Side-chain swaps in an antibody Fv against a prophage protein

The target was a prophage protein from Enterobacteriaceae, possibly a single domain of it. Its site was a helical surface mixing hydrophobic and charged side chains.

Target sequence: MHNKTTPNAAAAALTTLMHALIDIECTAELAQGEEQKDRTQFALECIRYIATRSLNDAKNILVADCENGGGYA

Starting Fv: VH: EVQLVESGAEVKKPGSSVKVSCKASGYKFSKHTMHWVRQAPGQGLEWMGGILPLLDELYYAQKFQGRVTITADESTSTAYMELSSLRSEDTAVYYCARALGTSIEFGYVWGQGTTVTVSS VL: QSALTQPASVSGSLGQSVTISCTGTSSDVESLEYVSWYQQHPGKAPNLMIYERIRGSGVSNRFSGSKSGNTASLTISGLQAEDEADYYCSSGSESSNLVFGGGTKLTVL

Backbone model:
Amino acid sequence: MHNKTTPNAAAAALTTLMHALIDIECTAELAQGEEQKDRTQFALECIRYIATRSLNDAKNILVADCENGGGYA
Amino acid sequence: EVQLVESGAEVKKPGSSVKVSCKASGYKFSKHTMHWVRQAPGQGLEWMGGILPLLDELYYAQKFQGRVTITADESTSTAYMELSSLRSEDTAVYYCARALGTSIEFGYVWGQGTTVTVSS
Amino acid sequence: QSALTQPASVSGSLGQSVTISCTGTSSDVESLEYVSWYQQHPGKAPNLMIYERIRGSGVSNRFSGSKSGNTASLTISGLQAEDEADYYCSSGSESSNLVFGGGTKLTVL
Repeated sequence: MHNKTTPNAAAAALTTLMHALIDIECTAELAQGEEQKDRTQFALECIRYIATRSLNDAKNILVADCENGGGYA
Repeated sequence: EVQLVESGAEVKKPGSSVKVSCKASGYKFSKHTMHWVRQAPGQGLEWMGGILPLLDELYYAQKFQGRVTITADESTSTAYMELSSLRSEDTAVYYCARALGTSIEFGYVWGQGTTVTVSS
Repeated sequence: QSALTQPASVSGSLGQSVTISCTGTSSDVESLEYVSWYQQHPGKAPNLMIYERIRGSGVSNRFSGSKSGNTASLTISGLQAEDEADYYCSSGSESSNLVFGGGTKLTVL
């Protein structure tokens, strides 16, 4: 086993990040068409939250896999 | 304009299957989850499942696992829901509902509904 | 599995305000996520009114949403006859089943 996470953990982390990117793009598109400030501000807050949480979740998936019996890194 | 147009009403016998279509227009079909929701006469809304076409991800409500098949055809921007082994209690209006993204808002736009009647 | 509880019916007079509640179970939901509210008139498809606290496109500012803990609320001020309808809440996680409340019939007196 090479310096890689297992296929299941890598796929789960990738899926987490792909959903985040889709939702960030959709939220940004909504904000670009919105004239109400509260909807635009909410969209910016959502984008920041999605990015931060998704990066942490993907990192935690990959770290847990290495600690619990993944091959060498 | 975002639009969801569902197929016409159907009358089915118990034990048969029904396949409802939902043709989408006015948006990028692949990046938004399409959900299926039904409503029996005089009853509330019941989520059945959904599909995210971009990633070919399928979601099924536990109640319908094994009886419902959800598919999408990106070339025609059409989603399908097939319900098998029909019973009289499956008589309902079946809606497609487009999410905003994957999970931001599941019912951003709704189809007009397809009435399915199951009777002998 | 978490369920969303709504009162079966609420009523109010023209011009008054009403609030419809939507409560999740405490065991699975510390805080409701992605709460939405839908209005449904008889024979029509549901229509999005509120996503979280944000009104849907073209929705009157008489409609507002709020939430605290595992309870979300839809408030309708200045009740009008056309507000008489069924109202559903929904909540979902990114990785689990979406759920609807049982619906609330609003009667305008």

All structures and binding outcomes here were computed predictions, not measurements. Numbering is sequential along each chain and follows no antibody scheme. Binder residues are labelled heavy-chain or light-chain; all others belong to the target. Each candidate was built on and compared with the reference, the best design so far.

The first candidate combined heavy-chain Thr102Ser and Gly107Leu with light-chain Glu94Lys. The threonine had touched His19 and Ile22 and hydrogen-bonded to Asp23, the glycine had no stable contact, and the glutamate had paired with Arg53. Predicted binding was essentially unchanged. Serine kept the Asp23 bonds. Lysine lost the salt bridge, but heavy-chain Glu105 took up Arg53, which may have compensated.

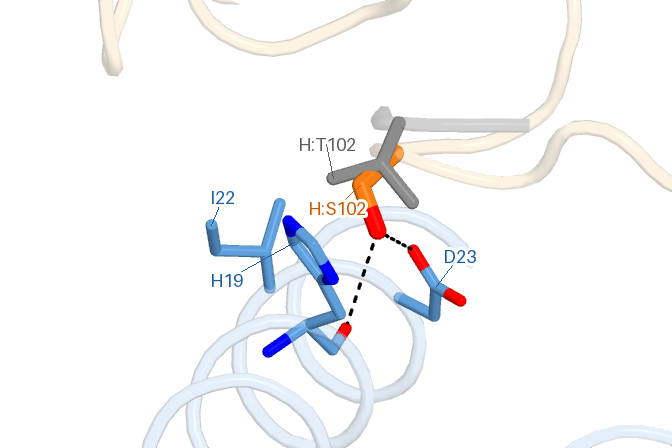
Heavy-chain Thr102Ser beside His19, Ile22 and Asp23, with the old side chain gray, the new one orange and target residues blue. Throughout, dashed lines are the polar contacts of just the one model drawn; the text follows the consensus of the predictions, so the two can differ.

Next came heavy-chain Leu100Trp with light-chain Glu33Trp and Arg55Phe. The leucine had grazed Cys26 and Leu30, the glutamate had grazed Arg53, and the arginine had made a backbone hydrogen bond to Arg39. The set was predicted to be neutral. The heavy-chain tryptophan covered Cys26, Thr27 and Leu30, and the other new rings met Arg53 and Arg39. However, the pose shifted and shed contacts elsewhere, perhaps cancelling those gains.

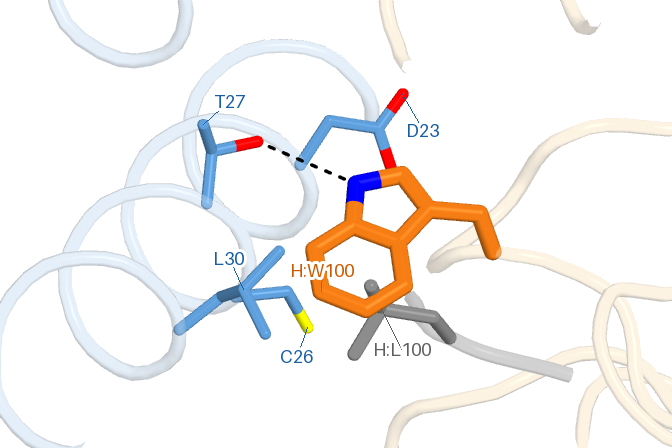
Heavy-chain Leu100Trp with Asp23, Cys26, Thr27 and Leu30.

Heavy-chain Glu57Thr and Ile104His were tried with light-chain Tyr51Met. The glutamate had hydrogen-bonded to His19 and the isoleucine had rested against Asp23, while the framework tyrosine had no lasting contact. Predicted affinity fell. The Fv could not be placed reliably, so no contacts could explain why.

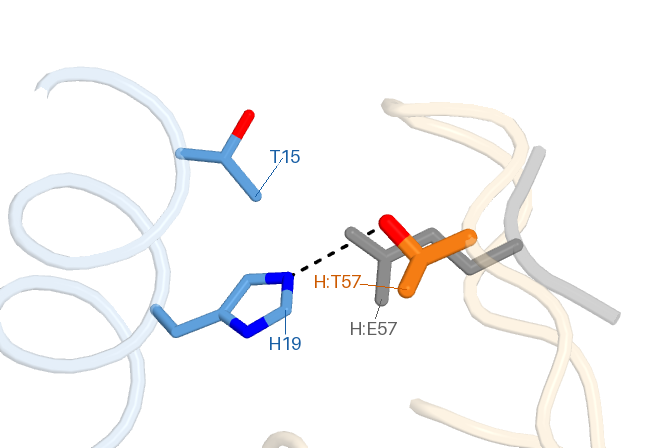
Heavy-chain Glu57Thr with Thr15 and His19.

Heavy-chain Glu57Asp shortened the same His19 partner, while light-chain Ile54Thr replaced a side chain lying against Phe42. The pair was predicted to be deleterious, and the pose was again uncertain. Glutamate's reach toward His19 may matter, although neither replacement was tested alone.

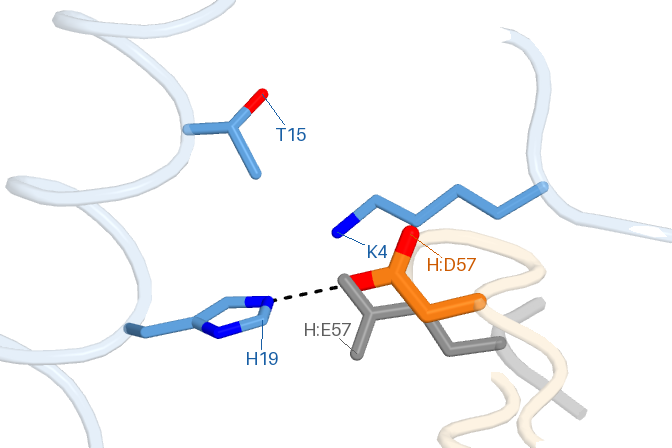
Heavy-chain Glu57Asp with Lys4, Thr15 and His19.

The fifth candidate carried heavy-chain His32Asn with light-chain Tyr34Asp and Ser57Pro. The histidine had contacted Cys26, while the tyrosine and serine had only brushed Arg53 and Arg39, respectively. Predicted affinity rose, and this became the reference. Asparagine kept Cys26, and aspartate formed a salt bridge with Arg53 and a hydrogen bond to Tyr49. Proline settled against Asp38, Arg39 and Phe42, and neighbouring light-chain Gly58 gained a backbone bond to Asp38. Charge pairing and a stiffer loop plausibly both contributed.

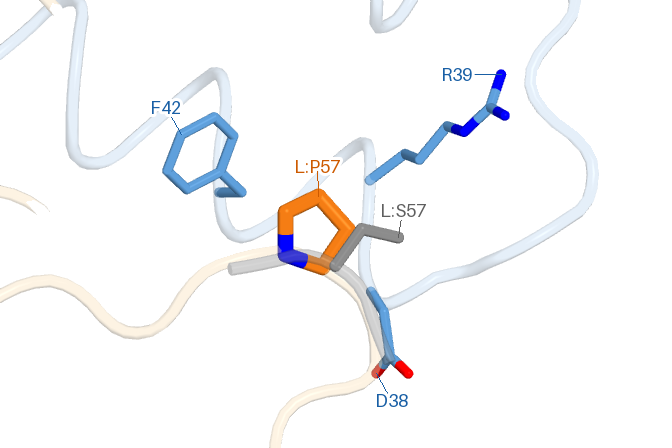
Light-chain Ser57Pro with Asp38, Arg39 and Phe42, the old binder overlaid on the new pose.

Light-chain Asp34Phe and Ile54Val then altered the new Arg53 partner and an isoleucine that now spanned Phe42, Glu45 and Cys46. Predicted binding was reduced. Phenylalanine lay against Tyr49 and Arg53 without the hydrogen bond or salt bridge, and valine fell short of Cys46. Either loss could have been responsible.

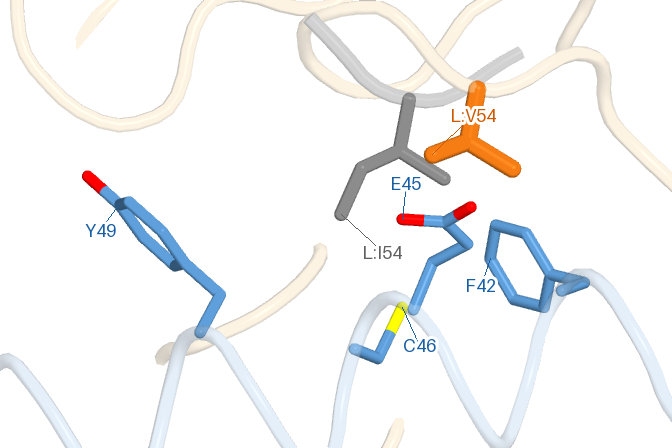
Light-chain Ile54Val with Phe42, Glu45, Cys46 and Tyr49.

Heavy-chain Asn32Leu and Ser103Tyr accompanied light-chain Pro57Asp. The asparagine had touched Cys26, the serine had skimmed Asp23, and the proline had met Asp38, Arg39 and Phe42. These swaps were expected to reduce affinity. The heavy-chain contacts changed little. Aspartate gained a salt bridge to Arg39 but gave up Asp38 and Phe42, and the adjacent backbone bond disappeared, suggesting that proline's shape was worth more than an added charge pair.

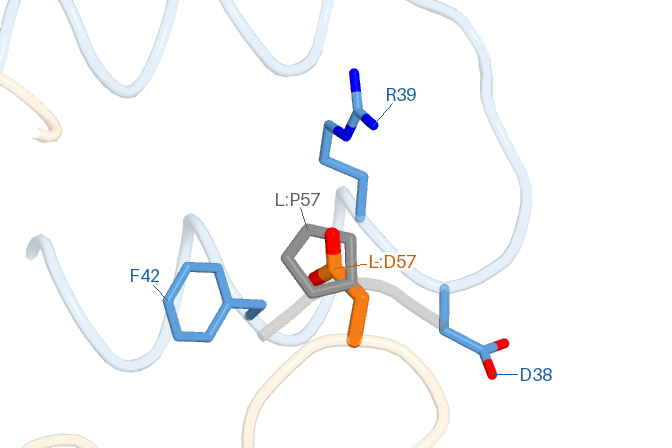
Light-chain Pro57Asp with Asp38, Arg39 and Phe42.

Light-chain Glu33Arg and Gly56Ala changed a glutamate with no stable contact and a glycine at the edge of Phe42. Predicted binding improved, and both swaps were carried forward. Arginine formed a salt bridge with Asp57, despite lying near the like-charged Arg53, while alanine remained peripheral. The new bridge seemed the likelier cause.

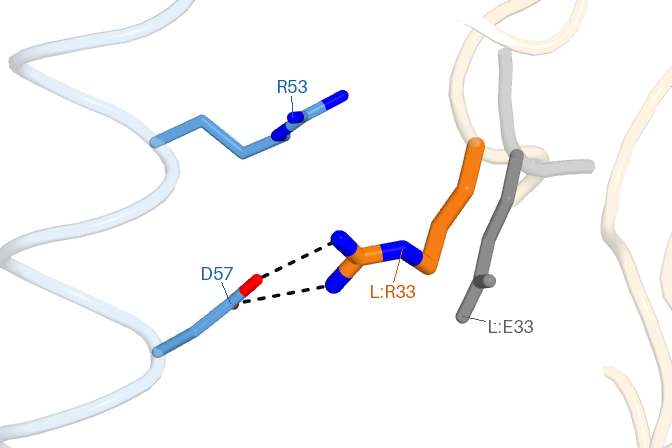
Light-chain Glu33Arg with Arg53 and Asp57.

The ninth candidate joined heavy-chain Phe106Leu and Gly107Leu to light-chain Arg53Ser. Of the old residues, only the phenylalanine had consistently touched the target, at Phe42. The combination was predicted to be beneficial and became the reference. Heavy-chain Leu106 retained Phe42, and the other two still made no stable contact. Heavy-chain Leu100 gained Leu30, but hydrogen bonds to Asp23 and Tyr49 were lost elsewhere, so the contacts did not clearly explain the gain.

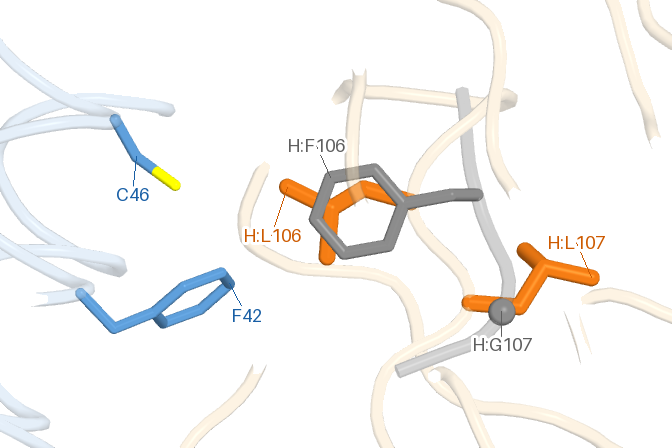
Heavy-chain Phe106Leu and Gly107Leu with Phe42 and Cys46.

Heavy-chain Lys28Thr replaced a salt-bridge partner of Glu29, alongside light-chain Ser31Asn and Ser96Asn at positions off the interface. Predicted affinity held about level, and the reference stayed. Threonine hydrogen-bonded to Glu29, apparently an adequate substitute.

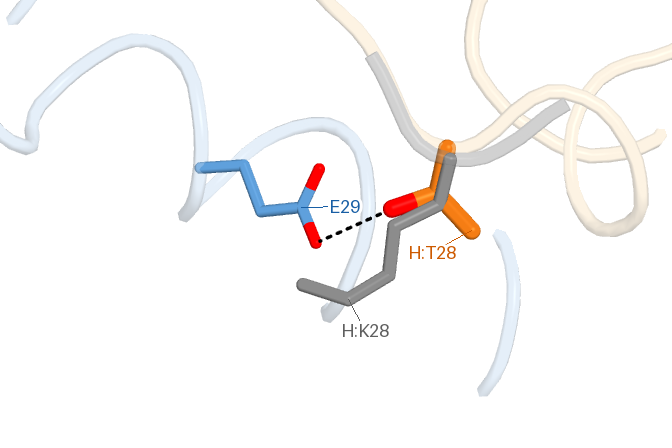
Heavy-chain Lys28Thr with Glu29.

Heavy-chain Leu54Val, Leu55Val and Gly101Met followed. The leucines had covered Ile22 and Met18, respectively, and the glycine had lightly touched Ile22, Asp23 and Cys26. Predicted affinity fell sharply. Neither valine held the target, and although methionine reached Asp23 and Ile50, heavy-chain Glu57 lost its bond to His19. Lost hydrophobic cover, crowding by methionine, or both probably did the damage.

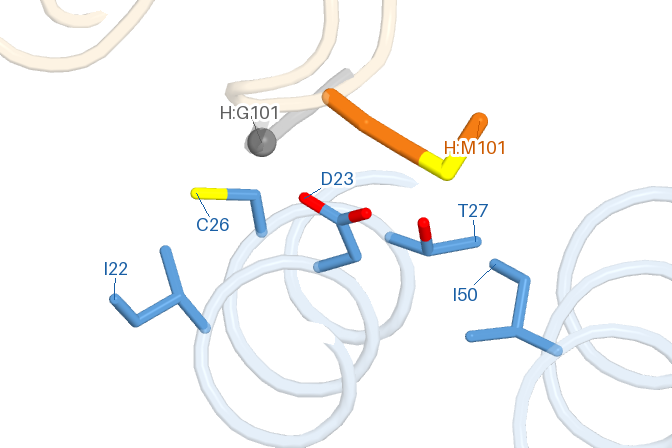
Heavy-chain Gly101Met with Ile22, Asp23, Cys26, Thr27 and Ile50.

Light-chain Ile54Lys, Ala56Leu and Gly58Lys all lay in CDR-L2. The isoleucine had contacted Phe42, Glu45 and Cys46, the alanine had brushed Phe42, and the glycine had made the backbone bond to Asp38. The result was reduced predicted binding. The first lysine added Tyr49 and leucine met Phe42, but the Asp38 bond vanished. That loss, or the cost of putting a charge against hydrophobic residues, may have outweighed the extra packing.

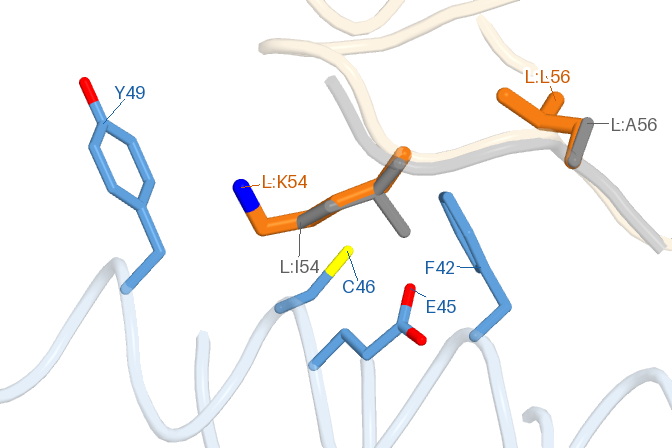
Light-chain Ile54Lys and Ala56Leu with Phe42, Glu45, Cys46 and Tyr49.

Heavy-chain Thr102Ser and Ser103Val were combined with light-chain Asp34Glu. The threonine had bonded to Asp23, the serine had grazed it, and the aspartate had held Tyr49 and Arg53. This candidate was predicted to be neutral and was not kept. Serine and glutamate preserved those polar bonds, which probably explained the tolerance. Valine added packing against Asp23 and Ile50, while light-chain Arg33 lost its bridge to Asp57.

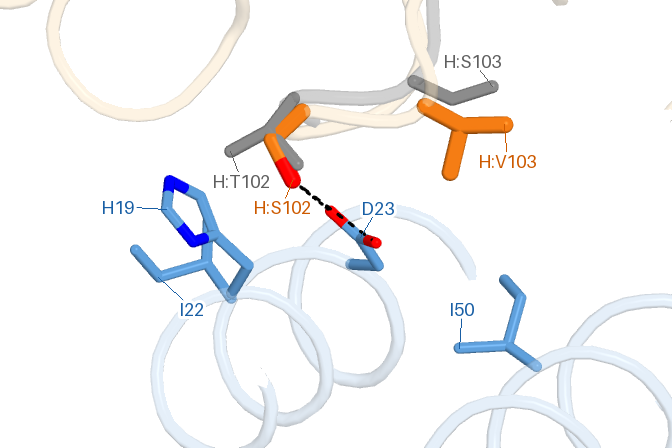
Heavy-chain Thr102Ser and Ser103Val with His19, Ile22, Asp23 and Ile50.

Another candidate brought together heavy-chain Arg98Gly and Thr102Tyr with light-chain Tyr51Asn. The arginine had skimmed Cys26, the threonine had engaged His19, Ile22 and Asp23, and the framework tyrosine by now lay against Cys46 and Tyr49. Predicted affinity fell. The new tyrosine kept the backbone bond to Asp23 but not the side-chain bond, and glycine and asparagine made no stable contact. Any of these losses might have contributed.

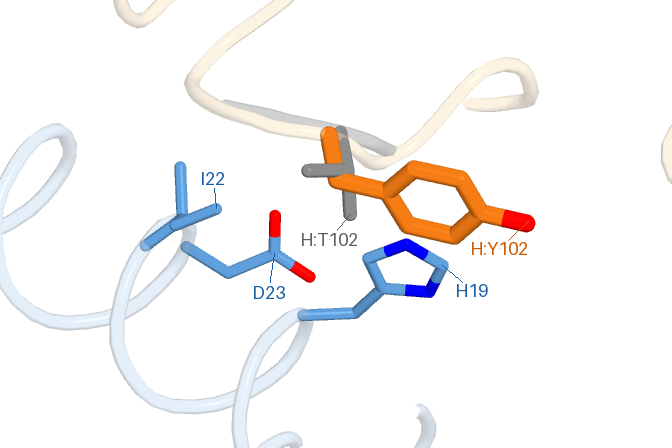
Heavy-chain Thr102Tyr with His19, Ile22 and Asp23.

Heavy-chain Leu100Tyr and Thr102Lys replaced a leucine touching Leu30 and Phe42 and the same Asp23-bonded threonine. Predicted binding was greatly reduced. Tyrosine exchanged Phe42 for Cys26, and heavy-chain Tyr108 also lost Phe42. Lysine formed no salt bridge with Asp23 and lost the side-chain hydrogen bond. Since serine had twice been tolerated there, a small hydroxyl seemed to suit Asp23, though no swap isolated that effect.

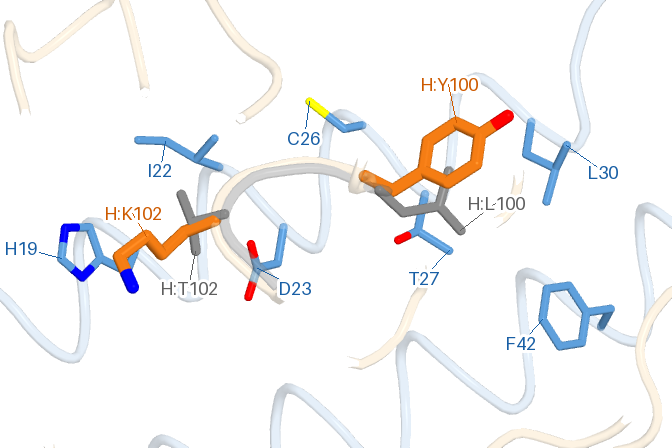
Heavy-chain Leu100Tyr and Thr102Lys with His19, Asp23, Cys26, Leu30 and Phe42.

Heavy-chain Lys28Thr returned with light-chain Ser93Thr. The lysine had paired with Glu29, and the serine had no persistent contact. Predicted binding was about the same. A hydrogen bond again replaced the salt bridge, suggesting that Glu29 did not require a charged partner.

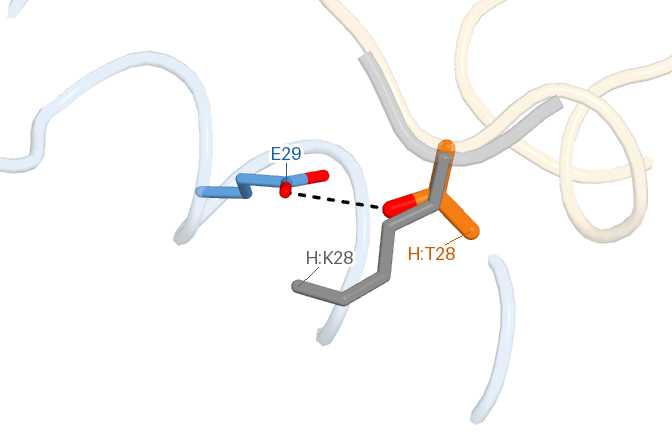
Heavy-chain Lys28Thr beside Glu29.

The best design overall was the ninth candidate, carrying heavy-chain His32Asn, Phe106Leu and Gly107Leu and light-chain Glu33Arg, Tyr34Asp, Arg53Ser, Gly56Ala and Ser57Pro. Its predicted binding was far better than that of the starting Fv, and its interface was modelled with moderate confidence.

Final Fv: VH: EVQLVESGAEVKKPGSSVKVSCKASGYKFSKNTMHWVRQAPGQGLEWMGGILPLLDELYYAQKFQGRVTITADESTSTAYMELSSLRSEDTAVYYCARALGTSIELLYVWGQGTTVTVSS VL: QSALTQPASVSGSLGQSVTISCTGTSSDVESLRDVSWYQQHPGKAPNLMIYESIRAPGVSNRFSGSKSGNTASLTISGLQAEDEADYYCSSGSESSNLVFGGGTKLTVL

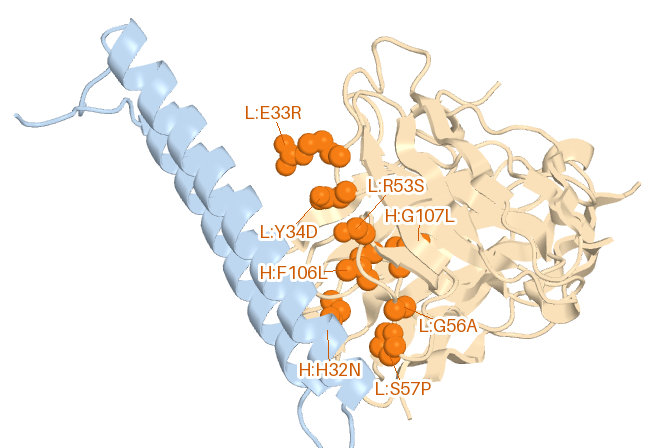
The final complex, with the target pale blue, the binder pale orange and side chains that differ from the start as orange spheres.

Because swaps came in groups, the preferences at single positions remained inferences. On the heavy chain, the predictions favored leucines at 54 and 55 over Ile22 and Met18, glutamate at 57 for His19, and glycine at 101 followed by a small hydroxyl at 102 for Asp23. Heavy-chain Leu100, Leu106 and Tyr108 supplied hydrophobic cover around Phe42 and Leu30.

On the light chain, they favored arginine at 33 for Asp57 and an acid at 34 for Tyr49 and Arg53. They also favored tyrosine at 51 and isoleucine at 54 around Cys46, with proline and glycine at 57 and 58 against Asp38. They weighed against shortening the hydrophobic contacts to Met18, Ile22 and Cys46, adding bulk at heavy-chain 101 or 102, and placing charges at light-chain 54, 57 or 58.